Researcher: The site on this Pseudomonas transcriptional regulator is mostly helical, with aliphatic side chains lying among amides and charged groups. A binder has to cover the greasy parts without leaving buried polar groups unpaired.

The target sequence is: MSMAMTSQQQVEYLIGQVNALVGQIKLAKNSKGELGRIQAAEQLGHLRGYLTSLEHGGLILQQDGGRLHAALDRYAHFLKGHA

The starting nanobody is: QVQLQESGGGLVQAGGSLRLSCAASGTSISIYTMGWYRQAPGKERELVAGITNLGNTKYADSVKSRFTISRDNAKNTVYLQMNSLKPEDTAVYYCAAFRFGTKDEEYWGQGTQVTVSS

A model of the two together, with the target as the first chain:
Amino acid sequence: MSMAMTSQQQVEYLIGQVNALVGQIKLAKNSKGELGRIQAAEQLGHLRGYLTSLEHGGLILQQDGGRLHAALDRYAHFLKGHA
Amino acid sequence: QVQLQESGGGLVQAGGSLRLSCAASGTSISIYTMGWYRQAPGKERELVAGITNLGNTKYADSVKSRFTISRDNAKNTVYLQMNSLKPEDTAVYYCAAFRFGTKDEEYWGQGTQVTVSS
Repeated sequence: MSMAMTSQQQVEYLIGQVNALVGQIKLAKNSKGELGRIQAAEQLGHLRGYLTSLEHGGLILQQDGGRLHAALDRYAHFLKGHA
Repeated sequence: QVQLQESGGGLVQAGGSLRLSCAASGTSISIYTMGWYRQAPGKERELVAGITNLGNTKYADSVKSRFTISRDNAKNTVYLQMNSLKPEDTAVYYCAAFRFGTKDEEYWGQGTQVTVSS
């Protein structure tokens, strides 16, 4: 089996997920998207849980974890601004 | 500096097909969400189709099943295949690129005219 991702690969994966979620919201800018916002908020929770699991398991460098928390907080703020 | 160049527009009869291309320079599109928008005279610009950096797609209801967006990251190009064209599809079509990184990035092409005659 291909083995565990490096810390940098984990960062790239999570940033890519955040970019895709923001992209979906930007593409749907005129949609009546309360369902889309609910789905985005749910996915934010999943990404936070994923990051927490990596940190708990020692699978990500502390500074990379901090960067990802900041990125997820920026995503949460972006969601608030796109009600 | 990111630049987007659309091509492939033109005049086509109703029922025909066109393929639009949007070639990007100045960055790799692999990290961007790409979109095609259109604007007819006197109307607001509207989303036609979009594709995220992960490949998730979205289409306007009016073009669903007739249009297909795709991306070729190796060629740094995004495409819009437009089948079964109708006069209502007549518009200037714009390519857009979006990225949420350390700052929000948003880039637009100059547009390409698509005219569908009956």

Modeller: All structures and binding effects here are computed, and only experiments could confirm them. Numbering runs sequentially along each chain, without an antibody scheme. Residues are the binder's unless marked as the target's.

Researcher: The first mutant has phenylalanine in place of Asn56 in CDR2 and, in CDR3, tyrosine in place of Phe100, tyrosine in place of Thr102 and arginine in place of Lys103. Does it have better affinity than the start?

Modeller: Yes, better predicted affinity, and it becomes the working design. Phe56 gives up a hydrogen bond to target Gln24. Tyr100 keeps the contact with target Val18 and the backbone hydrogen bond to target Asn19, but trades target Val22, Arg74 and Tyr75 for Leu68 and Ala71. Tyr102 and Arg103 lose faint contacts with target Arg74. No single edit can take the credit.

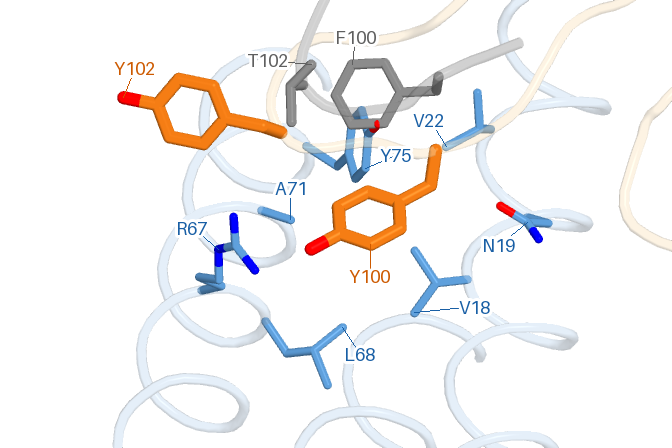
Tyrosine in place of both Phe100 and Thr102 near target Val18, Asn19 and Leu68, with old side chains gray, new ones orange and target residues blue. Each close-up shows one of several predicted models, with close polar atoms joined by dashes; the description keeps to bonds found in a majority of the models.

Researcher: What would you expect from phenylalanine in place of Leu54, glutamate in place of Phe98, glycine in place of Tyr100 and isoleucine in place of Glu106?

Modeller: Much weaker predicted binding, with no reliable placement on the target. Leu54 normally rests on target Ala20, Phe98 and Glu106 meet target Lys26 through packing and a salt bridge, and Tyr100 covers a hydrophobic patch. Disturbing any of these could matter.

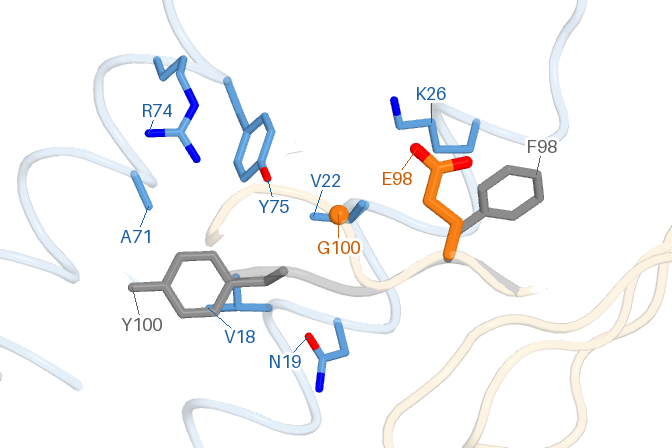
Glycine in place of Tyr100 and glutamate in place of Phe98, overlaid on the earlier pose near target Val18 and Lys26.

Researcher: Is the effect of valine in place of Gly50 positive, negative or null?

Modeller: Strongly negative for predicted affinity. This CDR2 glycine only grazes target Leu27, and the mutant has no dependable pose. Valine branches right beside the backbone, which may be awkward here.

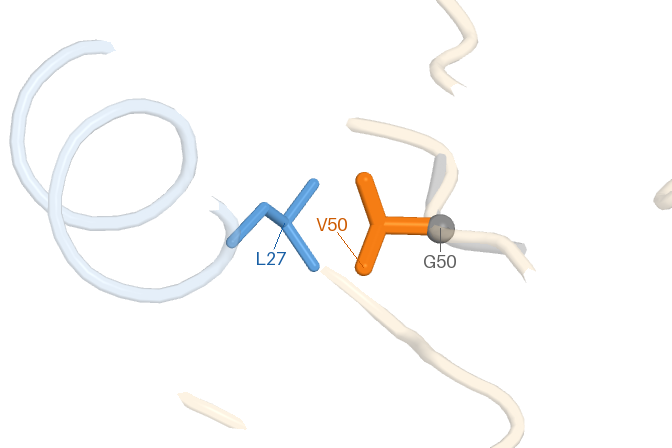
Valine in place of Gly50, beside target Leu27.

Researcher: Would switching to valine in place of Arg99 improve the binder?

Modeller: No, a predicted setback. Arg99 in CDR3 brushes target Asn19 and Val22, and valine brushes only the former. Neighbouring Tyr100 loses its backbone hydrogen bond to target Asn19, so arginine may help shape the loop.

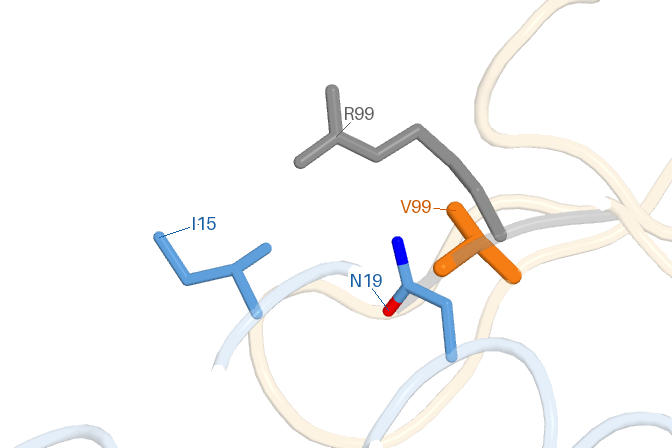
Valine in place of Arg99, near target Ile15 and Asn19.

Researcher: Does affinity improve with aspartate in place of Asn53, histidine in place of Phe98, valine in place of Gly101 and leucine in place of Tyr102?

Modeller: No, modelled affinity is poorer. The binder shifts, with Val101 gaining target Val18 and Asn19, and Leu102 gaining target Ile15, Asp64, Arg67 and Leu68. But position 53 loses its hydrogen bond to target Gly16, position 98 leaves target Lys26, and Asp104 releases target Arg74 and Tyr75. The new packing apparently fails to repay the losses.

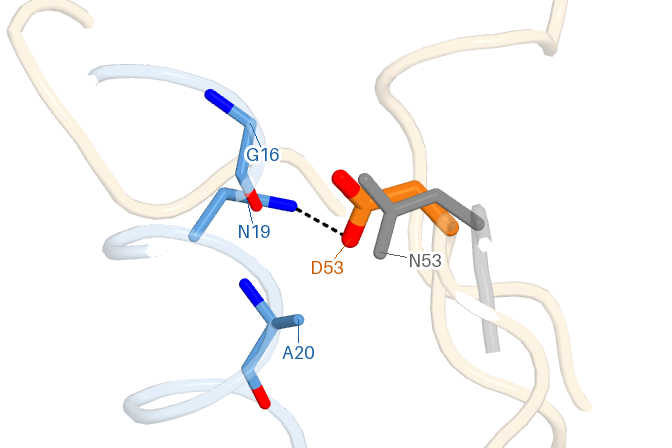
Aspartate in place of Asn53, near target Gly16, Asn19 and Ala20.

Researcher: What should aspartate in place of Thr33 do to binding?

Modeller: It is expected to weaken it greatly. Thr33 in CDR1 lies against target Gly23 and Leu27, and the mutant finds no convincing pose. Burying a charge against that nonpolar surface is plausibly costly.

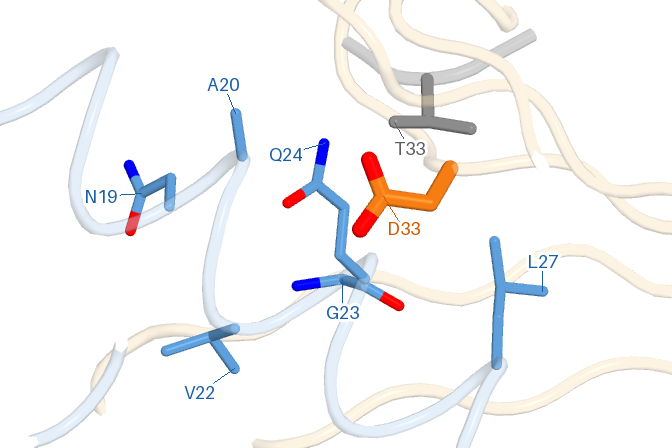
Aspartate in place of Thr33, near target Asn19, Gly23 and Leu27.

Researcher: Is glycine in place of Arg99 positive, negative or neutral for affinity?

Modeller: Negative, as computed. The light contacts with target Asn19 and Val22 disappear. They seem too small to explain the drop, though glycine might also loosen the loop.

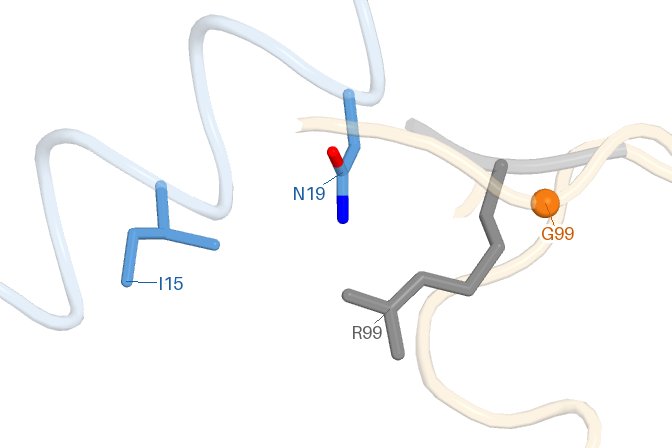
Glycine in place of Arg99, near target Ile15 and Asn19.

Researcher: Would serine in place of Asn53 improve on the working design?

Modeller: No, a large predicted setback, leaving the pose uncertain. Asn53 in CDR2 hydrogen-bonds to the backbone of target Gly16 and Ala20 while resting against target Asn19. Serine's shorter hydroxyl probably cannot bridge those two turns of helix.

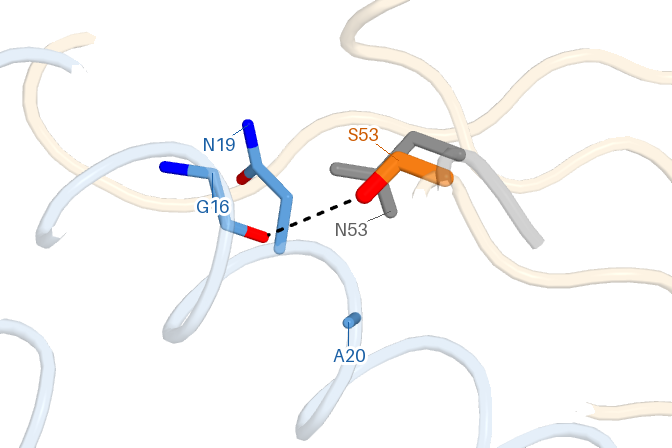
Serine in place of Asn53, near target Gly16, Asn19 and Ala20.

Researcher: Does asparagine in place of Thr33 give better affinity?

Modeller: Yes, better predicted affinity, and the edit joins the working design. Packing against target Gly23 and Leu27 gives way to hydrogen bonds with the backbone and side chain of target Asn19. Unlike aspartate, a neutral amide can donate as well as accept, which may explain the contrast. Elsewhere, Lys58 gains a hydrogen bond to target Ser31, and the Gly101 backbone gains one to target Tyr75.

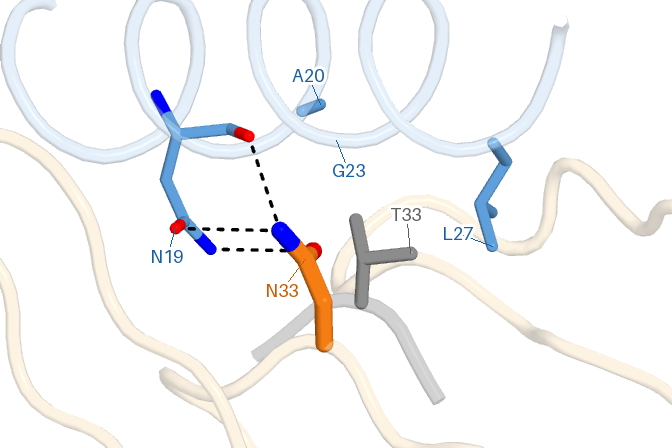
Asparagine in place of Thr33, near target Asn19, Gly23 and Leu27.

Researcher: What do you expect leucine in place of Asp104 to do?

Modeller: Weaken predicted binding sharply, with no trustworthy pose remaining. Asp104 in CDR3 hydrogen-bonds to target Tyr75, which a hydrocarbon side chain cannot do.

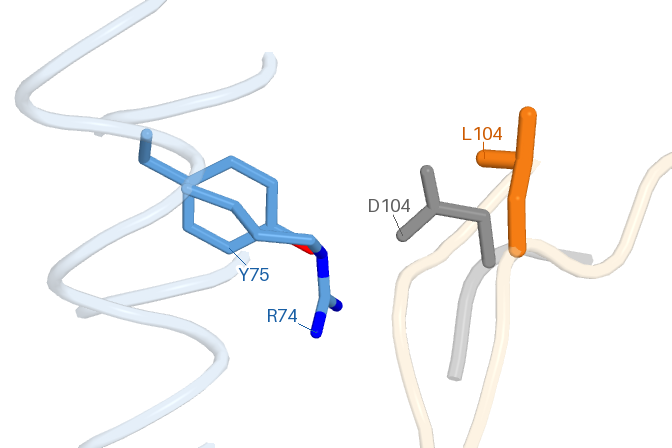
Leucine in place of Asp104, overlaid on the earlier pose near target Arg74 and Tyr75.

Researcher: Take methionine in place of Ile31, arginine in place of Tyr32, arginine in place of Gly50 and phenylalanine in place of Gly101. Is the effect positive, negative or null?

Modeller: Strongly negative in the prediction, and the binder has no clear placement. In the working design, the Ile31 and Gly101 backbones bond to target Asn19 and Tyr75 respectively, while Tyr32 skims target Asn19 and Gly50 skims target Leu27. Added bulk may crowd the interface, but the blame cannot be assigned.

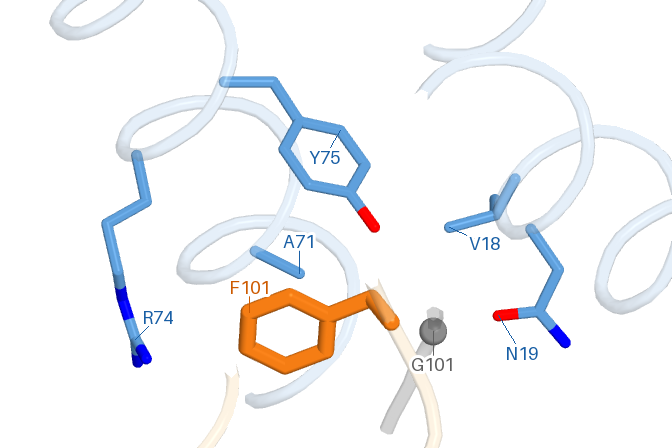
Phenylalanine in place of Gly101, near target Val18, Arg74 and Tyr75.

Researcher: Would leucine in place of Gly101, alone, be an improvement?

Modeller: No, a major modelled setback. Leucine reaches target Ile15 but loses the backbone bond to target Tyr75. Tyr102, which lies on target Ile15 and Leu68 in the current working design, loses both contacts. Despite some new CDR2 packing, a side chain here seems to cost more by displacing its neighbour.

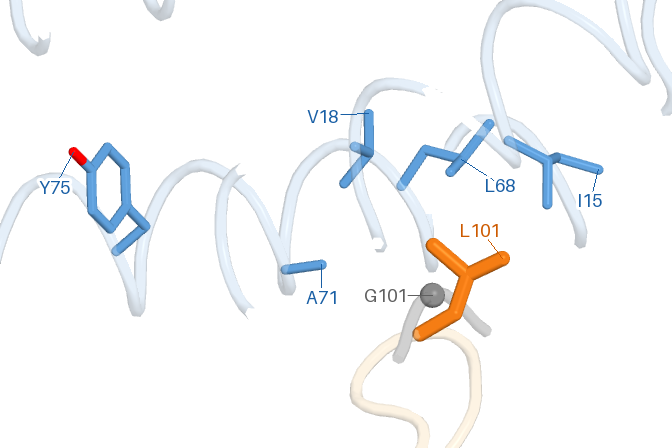
Leucine in place of Gly101, near target Ile15, Leu68 and Tyr75.

Researcher: Does histidine in place of Tyr102 give better affinity?

Modeller: No, far poorer computed affinity. Tyrosine spreads over target Ile15, Asp64, Arg67 and Leu68, whereas histidine just reaches target Arg67. Asp104 also loses target Tyr75, and Lys58 comes near the like charge of target Lys32. The smaller, more polar ring probably covers this patch poorly.

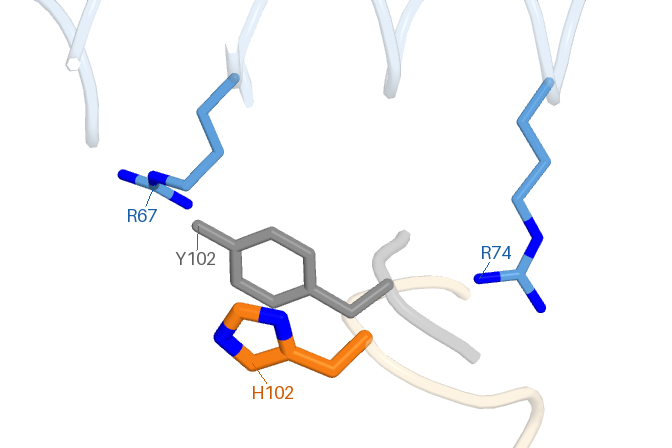
Histidine in place of Tyr102 near target Arg67 and Arg74, with the old binder overlaid on the new pose.

Researcher: What would phenylalanine in place of Asp104 do to binding, if anything?

Modeller: It is predicted to weaken it severely, and no settled pose emerges. Like leucine, the ring cannot replace aspartate's hydrogen bond to target Tyr75, suggesting that this spot needs a polar partner.

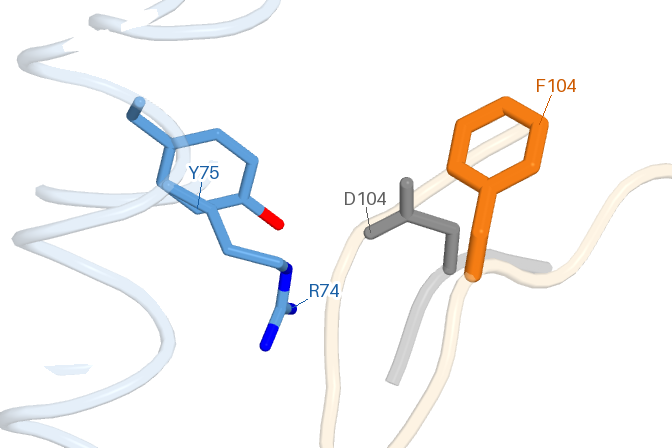
Phenylalanine in place of Asp104, overlaid on the earlier pose near target Arg74 and Tyr75.

Researcher: Consider threonine in place of Asn33, phenylalanine in place of Tyr100, glycine in place of Tyr102 and leucine in place of Asp104. Positive, negative or null?

Modeller: Negative for predicted affinity. The pose shifts, position 33 loses its bonds to target Asn19, and position 102 abandons the patch around target Ile15. Phe100 keeps its backbone bond, while Leu104, Phe98 and Glu106 gather on target Lys26. That rearrangement may be why this mutant suffers less than the one with Leu104 alone.

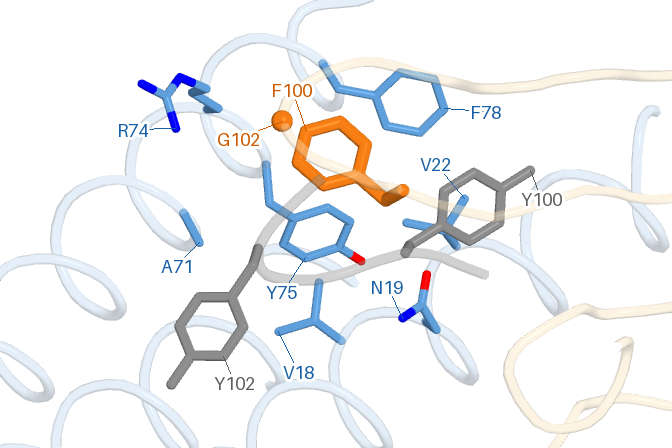
Phenylalanine in place of Tyr100 and glycine in place of Tyr102, near target Val22, Arg74, Tyr75 and Phe78.

Researcher: With Asn33 present, would valine in place of Arg99 improve the working design?

Modeller: No, a large predicted setback, without a credible pose. Arg99 only brushes target Ile15 and Asn19, so direct contacts do not explain it. A role in supporting CDR3 remains plausible.

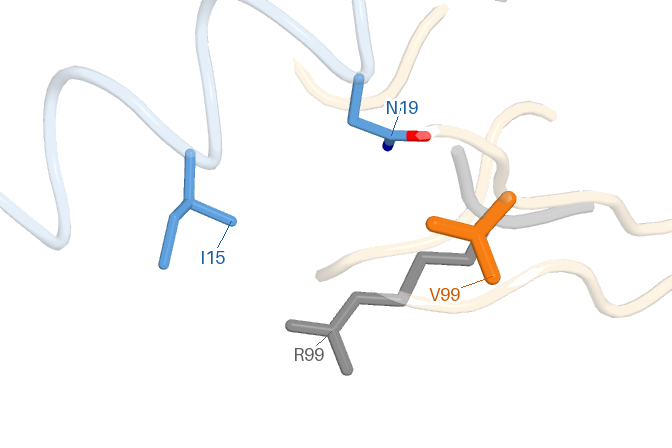
Valine in place of Arg99, beside target Ile15 and Asn19.

Researcher: Does leucine in place of Gly50 give better affinity?

Modeller: Yes, better modelled affinity, and the edit is kept. Leucine settles against target Leu27 and Ala28, where glycine hardly reaches. Nearby packing reorganizes, with Phe98 gaining target Leu27 as framework Leu47 loses it. Leucine branches farther from the backbone than valine and may fit more easily, although the valine mutant also differs in having Thr33.

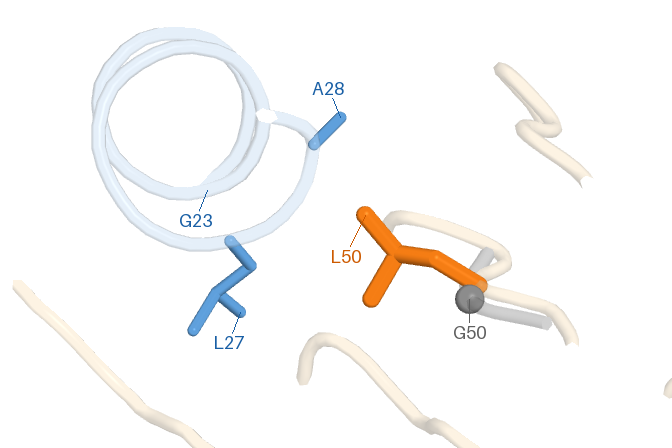
Leucine in place of Gly50, near target Gly23, Leu27 and Ala28.

Researcher: Which design is best overall?

Modeller: The working design with Asn33, Leu50, Phe56, Tyr100, Tyr102 and Arg103. It is predicted to bind far better than the start, with a confidently modelled interface.

Its sequence is: QVQLQESGGGLVQAGGSLRLSCAASGTSISIYNMGWYRQAPGKERELVALITNLGFTKYADSVKSRFTISRDNAKNTVYLQMNSLKPEDTAVYYCAAFRYGYRDEEYWGQGTQVTVSS

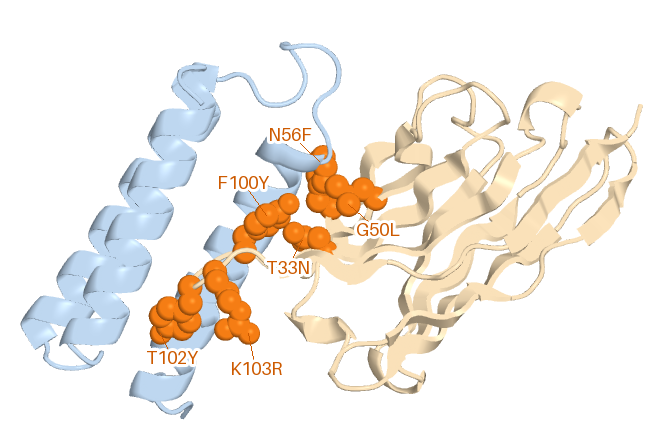
The whole final complex, with the target pale blue, the binder pale orange and side chains that differ from the start as orange spheres.

Researcher: What does this target want from a binder?

Modeller: The predictions favor hydrogen bonds centred on target Asn19, supplied by neutral amides at 33 and 53 and the backbones of Ile31 and Tyr100. Around these, they favor leucine at 50 against target Leu27 and Ala28, an aromatic ring at 100 by target Val22 and Tyr75, and tyrosine at 102 over target Ile15 and Leu68. Aspartate suits 104, where it finally bonds to target Tyr75 and forms salt bridges with target Lys26 and Arg74.

They also favor keeping Gly101 and Arg99, even though that arginine makes little contact. They disfavor aspartate at 33, valine at 50, serine at 53, bulk at 101, histidine at 102 and hydrophobic side chains at 104.